Researcher: An isoleucine flanked by arginines marks this site on the target, a DUF3617 family protein from Hyphomicrobiales.

The target sequence is MLYRLALATLLIATVPALAQPRAAERRSTDFAGQWASQPGGRAGVEIRVSGHQIEAREVFTTRTASSCGTRGGGQVNGLTANIRFQGICADGRTTSDTRCTVTLETRDRIKTSCRNGHTAVLHRVGR

The starting nanobody is EVQLVESGGGLVKPGGSLRLSCAASGFISRFVLMAWFRQAPGKEREFVSAIFSFGETAYADSVKGRFTISRDNAKNSLYLQMNSLRAEDTAVYYCAAVRFDSGLEFKHYWGQGTLVTVSS

The two are predicted to dock like this:
Amino acid sequence: MLYRLALATLLIATVPALAQPRAAERRSTDFAGQWASQPGGRAGVEIRVSGHQIEAREVFTTRTASSCGTRGGGQVNGLTANIRFQGICADGRTTSDTRCTVTLETRDRIKTSCRNGHTAVLHRVGR
Amino acid sequence: EVQLVESGGGLVKPGGSLRLSCAASGFISRFVLMAWFRQAPGKEREFVSAIFSFGETAYADSVKGRFTISRDNAKNSLYLQMNSLRAEDTAVYYCAAVRFDSGLEFKHYWGQGTLVTVSS
């Protein structure tokens, strides 16, 4: 009695992972846009990039001649920026500053680490 | 090197209008803040109006509703439209600007001023 065992290859078909774009390739210009402290939240920070220069502002702080808004300025190098945040009043006075390293972790996520020990994560606001 | 040059000052009667201009030269990067100040004879220089790089504006209470600040980013130029002028608006008007340079410092710049005289 001949048993021919056909090799039943149990093909667990490894479905090749669908070729997804790599987690979106990041560029220094991806710092630009509006950012919130919570995913899906209202924008609290707007960032602009021009060449190697980066500017940031709080979206809602300046209202009057005596009002001060938080402004940030600095340099971007790759996916990292060094930004000095400072209050700048409408009359040109400046307040004490803090210096921060800002990292673009993904196209939609920024991490901030400041010399004064403050840290924050910001999330891109949808269009 | 940034230089600020004001123009548009002159003699005007009460109730009249003038438009001041301030051209930035020698550097084409963006300013964080541009502003107008004024100094009347025998007085300290005082704030008139400012515009921030993201477009927010501020005014001294004495000029609200009469003066309008505006900016042309392509020309690095600042403007002050002055309407309903009064004798107390007589002053030398100064353009000021703040930049963030590559050394991570805010730099402050002043123009030389333009005279506005409001007189009958």

Modeller: Every structure and binding outcome here is computed, and none is measured. At the start, binder L33, F52 and F106 surround that isoleucine, target I88. Binder E56 pairs with target R57 and R71, and binder E105 with target R84. Numbering is sequential along each chain, and all substitutions are in the nanobody.

Researcher: Sort L104G with F106L into one of three bins: stronger binder, weaker binder, or no change.

Modeller: Stronger, as predicted, so this mutant becomes the baseline. In CDR3, G104 gives up packing against target G74 for a backbone hydrogen bond to R84. Binder L106 keeps target Q86 and I88 and adds T94, while binder S53 gains a hydrogen bond to target E55. Either substitution could be responsible.

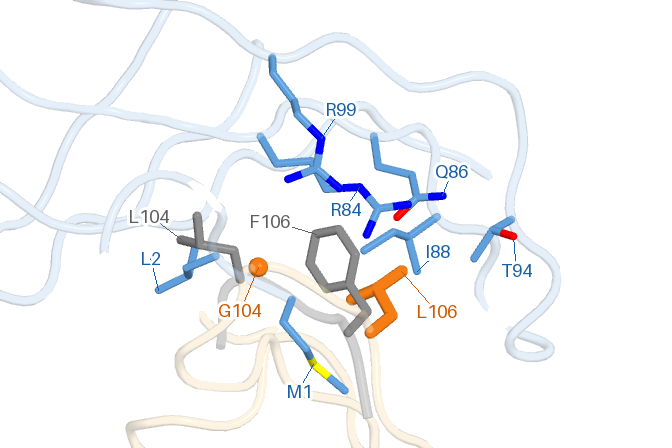
F106L and L104G near target R84, Q86, I88 and T94, with old side chains gray, new ones orange and target residues blue. Dashes in these pictures mark polar contacts in a single prediction; the description keeps to bonds found in a majority of the models.

Researcher: Is it true that F52E with E105W would leave binding unaffected?

Modeller: No, predicted binding drops sharply, and the mutant has no reliable placement. In the baseline, F52 lies against target R71 and A90, and E105 forms salt bridges with target R84 and R99. Losing both the ring and the charge pairing plausibly costs too much.

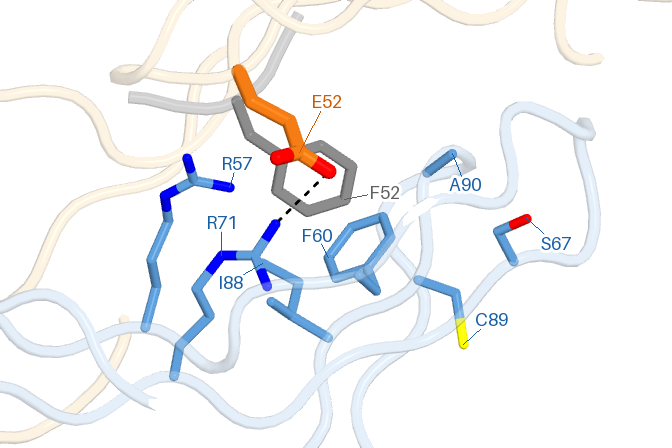
F52E near target R71, I88 and A90.

Researcher: I only have budget for mutants that improve binding. Does A50R with F52L qualify?

Modeller: It doesn't; modelled binding falls steeply, with no convincing complex. Binder A50 and F52 both rest on target A90 in the baseline. Arginine may crowd that spot, and leucine may cover it less well than a ring.

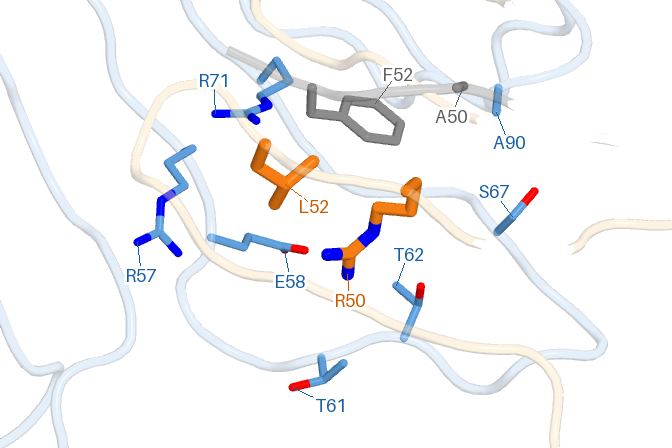
A50R and F52L near target R57, R71 and A90.

Researcher: Which bin takes V98Y with K107I?

Modeller: Stronger in the prediction, and both carry forward. Binder V98 has no lasting contact, whereas Y98 reaches target G92, where the lack of a side chain may let a ring approach. Position 107 makes no steady contact with either side chain, so its share is unclear.

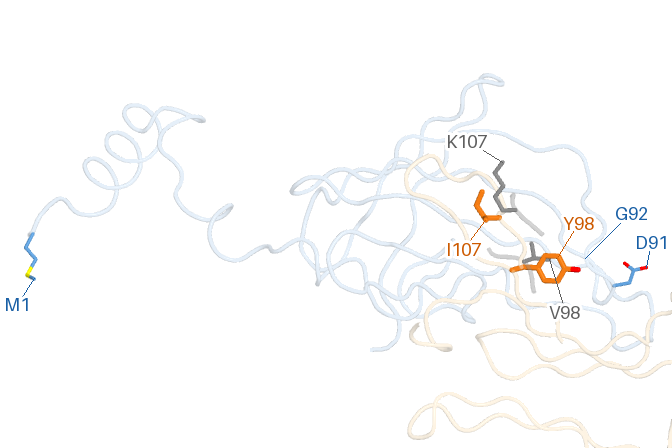
V98Y and K107I with target D91 and G92.

Researcher: Would F54Y with G103E leave binding as it is?

Modeller: No, a large drop is expected. Binder F54 nestles among target E46, R48, E55, A56 and R57. Tyrosine loses A56 and hydrogen-bonds to E55, while binder S53 loses its bonds to target R48 and E55, suggesting that the hydroxyl disrupts this network. Binder 103 also switches its backbone bond from target R99 to R84, so the blame may be shared.

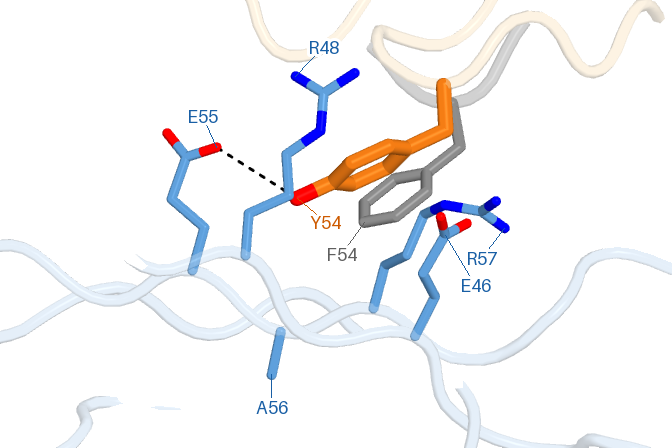
F54Y among target E46, R48, E55, A56 and R57.

Researcher: Does G104E earn a place in the budget?

Modeller: It doesn't; computed binding is about flat, so G104 stays. The backbone bond to target R84 survives, but binder E105 loses its salt bridge there. An extra acid near arginine need not add a charge pair.

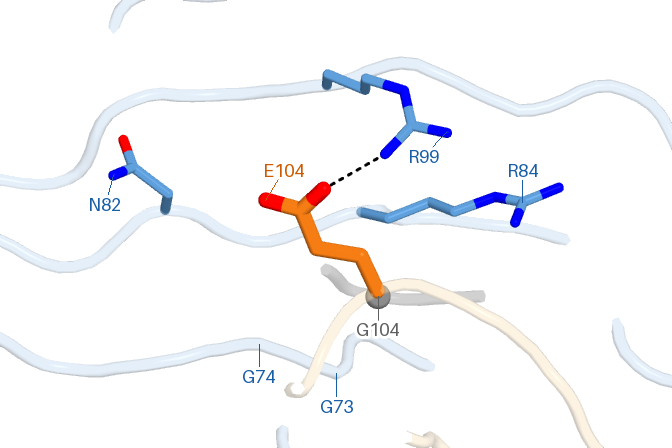
G104E near target G74, N82 and R84.

Researcher: Sort F52L with S53N: stronger, weaker or unchanged?

Modeller: Predicted to be much weaker, with no dependable binding arrangement. Baseline F52 touches target R71, I88 and A90, and binder S53 bonds to target R48 and E55. This stretch of CDR2 may need a ring followed by a small polar residue.

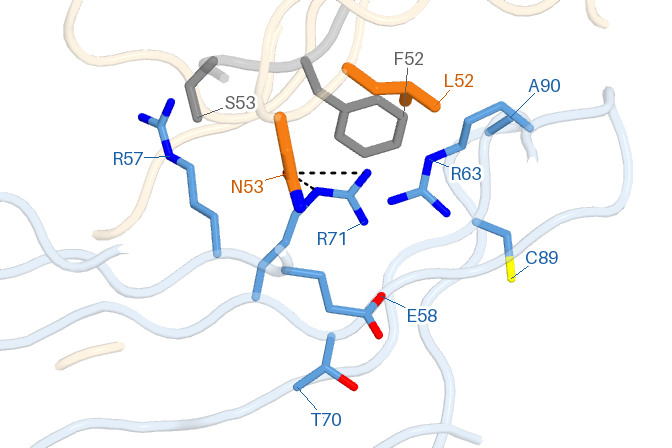
F52L and S53N near target R57, R71 and A90.

Researcher: Is binding indifferent to S53Q with Y59F?

Modeller: No, it drops in the model. Binder Q53 forfeits serine's two bonds and only grazes target R71. Binder 59, previously uninvolved, gains a backbone bond to target R63, but the nanobody shifts and its F54 leaves target E46 and R48. Glutamine may be too long here.

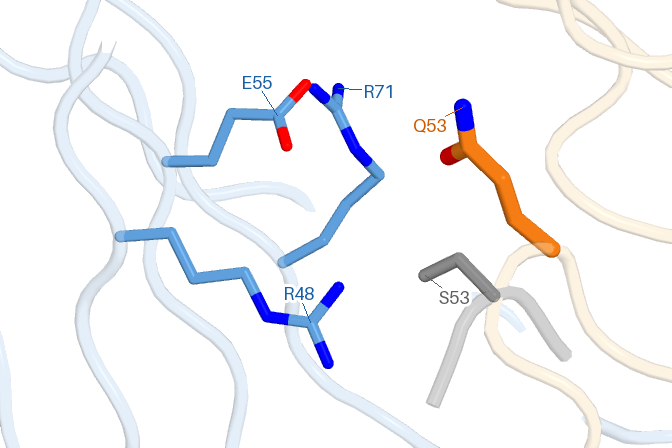
S53Q with target R48, E55 and R71.

Researcher: Does L33V with F52T qualify as an improvement?

Modeller: It doesn't; expected binding is far lower, and no trustworthy complex emerges. Both original residues touch target A90, and shorter, beta-branched replacements may fall short. Each mutant so far lacking F52 fares badly, though none changes it alone.

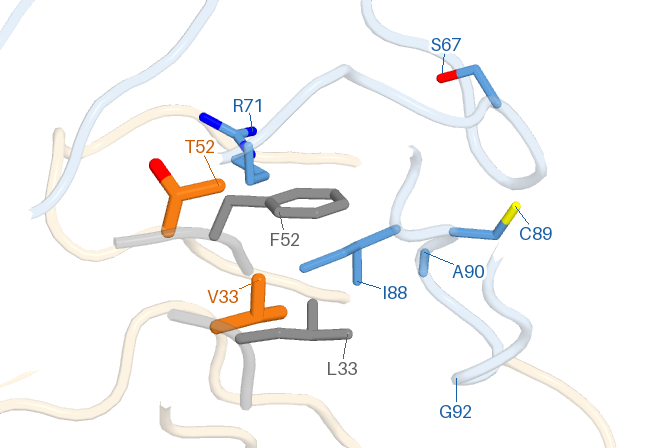
L33V and F52T near target R71, I88 and A90.

Researcher: Where would you sort A35I with F54Y?

Modeller: Among the predicted weaker binders. Position 35 goes from brushing target A90 to packing against D91, but binder Y54 loses packing with target E55 and A56. The bond from binder S53 to target E55 disappears again, casting suspicion on the tyrosine, and binder G104 also loses its bond to target R84.

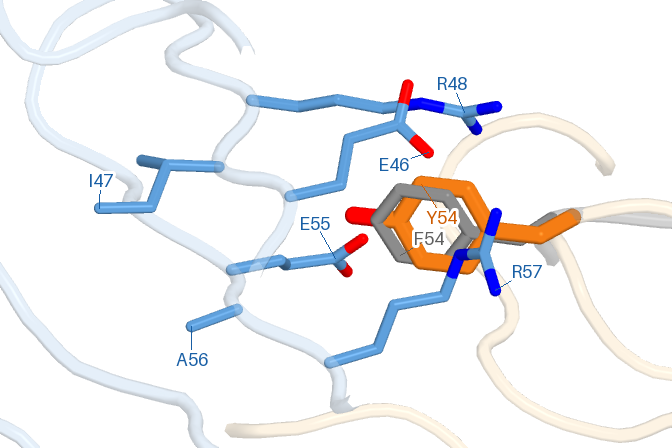
F54Y beside target E46, R48, E55 and R57.

Researcher: Is it true that L106E would make no difference?

Modeller: No, computed binding falls heavily, with no credible docking. Binder L106 rests against target I88, and a carboxylate there would probably shed water without finding a compensating partner.

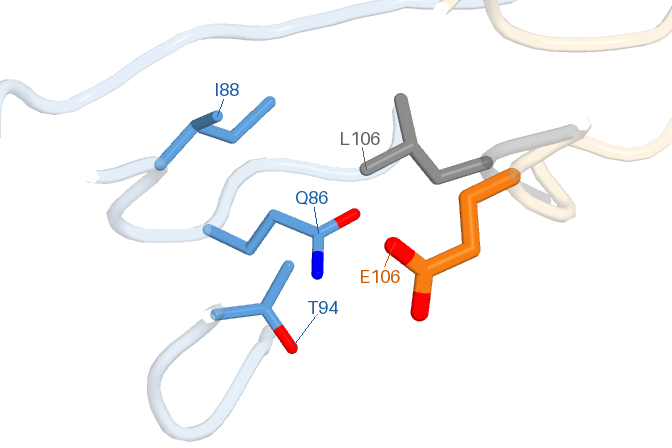
L106E laid onto the baseline pose, beside target Q86, I88 and T94.

Researcher: Is F100R with G103W worth my budget?

Modeller: It is; predicted binding goes up, making this the baseline. Binder F100 lies across target R71, G72, G73 and I88; arginine keeps G73 and hydrogen-bonds to Q86 and the R71 backbone. Binder 103 retains its backbone bond to target R99, and Y98 gains a bond to the target D91 backbone. The new bonds may help, but neither substitution is isolated.

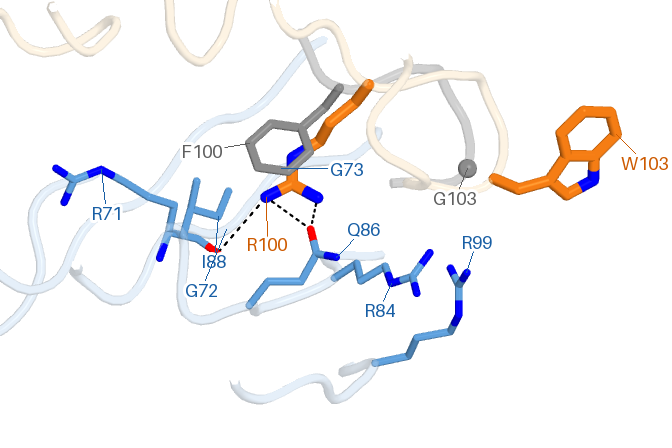
F100R and G103W near target R71, G73, Q86 and R99.

Researcher: Stronger, weaker or no change for L33Y?

Modeller: Stronger in the model, and it carries forward. In CDR1, leucine touches only target A90; tyrosine spans I88, A90 and G92 and hydrogen-bonds to the backbones of the last two. Binder Y98 moves its bond from target D91 to G92 and adds packing on I88 and T94. A ring with a hydroxyl seems to suit this loop, despite a few contacts lost elsewhere.

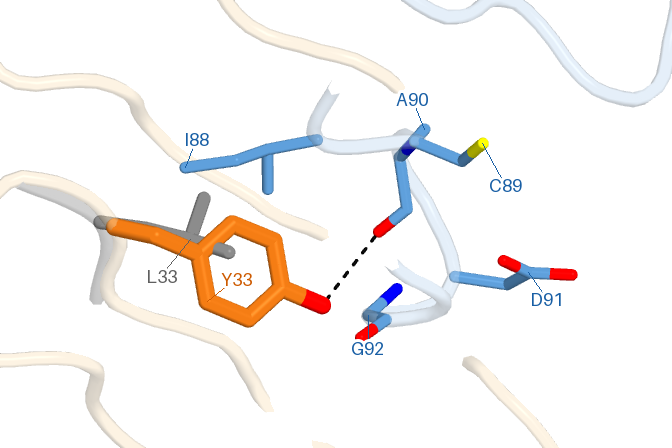
L33Y beside target I88, A90 and G92.

Researcher: Would W103G with E105R leave binding unaffected?

Modeller: No, it is predicted to plunge. The backbone bond to target R99 and the salt bridges to R84 and R99 vanish, and the nanobody shifts. Earlier baselines tolerate G103, so repulsion between binder R105 and those arginines is the likelier cause.

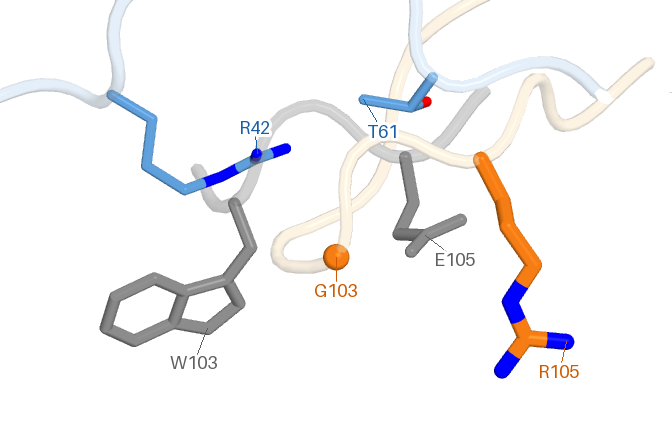
W103G and E105R near target R42 and T61, with the old binder laid onto the new pose.

Researcher: Does R100F with G104L qualify for the budget?

Modeller: It qualifies; modelled binding rises, and both are kept. Binder F100 extends the packing from target G73 to R84 and Q86. Where binder G104 only skims the surface, leucine covers target G74, N82, I83 and R84, with a backbone bond to R84. Both are starting residues, so their value probably depends on their neighbours.

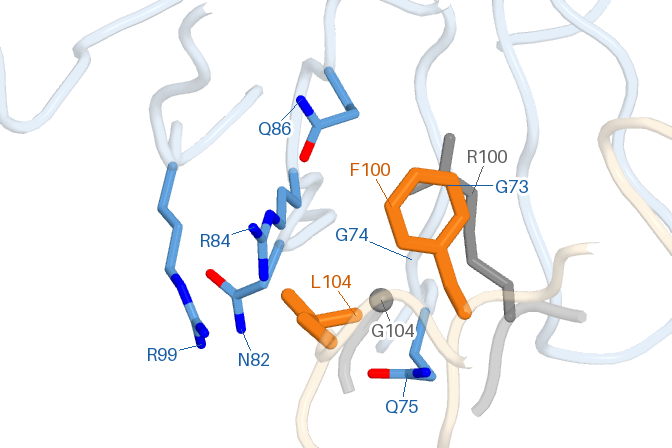
R100F and G104L near target G73, G74, N82, R84 and Q86.

Researcher: Which mutant is best overall?

Modeller: That one, predicted to bind far better than the start, with a confidently modelled interface. It carries L33Y, V98Y, G103W, F106L and K107I.

Its sequence is EVQLVESGGGLVKPGGSLRLSCAASGFISRFVYMAWFRQAPGKEREFVSAIFSFGETAYADSVKGRFTISRDNAKNSLYLQMNSLRAEDTAVYYCAAYRFDSWLELIHYWGQGTLVTVSS

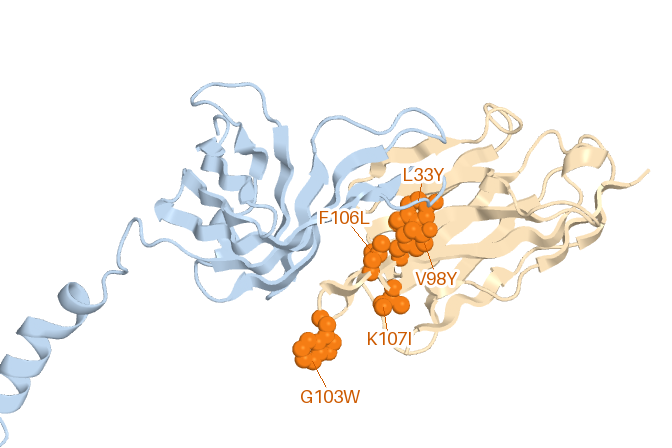
The final complex, with the target pale blue, the binder pale orange and side chains that differ from the start as orange spheres.

Researcher: What does this target want from a binder?

Modeller: The predictions favor aromatic cover over target I88 through G92, from binder Y33, F52 and Y98, supported by framework F37 and F47. They favor a small polar S53 and a hydroxyl-free F54 beside target E55, acids at binder 56 and 105 facing the target's arginines, and hydrophobic side chains at binder 100, 104 and 106 against its strands. They disfavor an acid at binder 106 and, judging from paired substitutions, replacing F52, enlarging S53, putting tyrosine at 54 or reversing the charge at 105.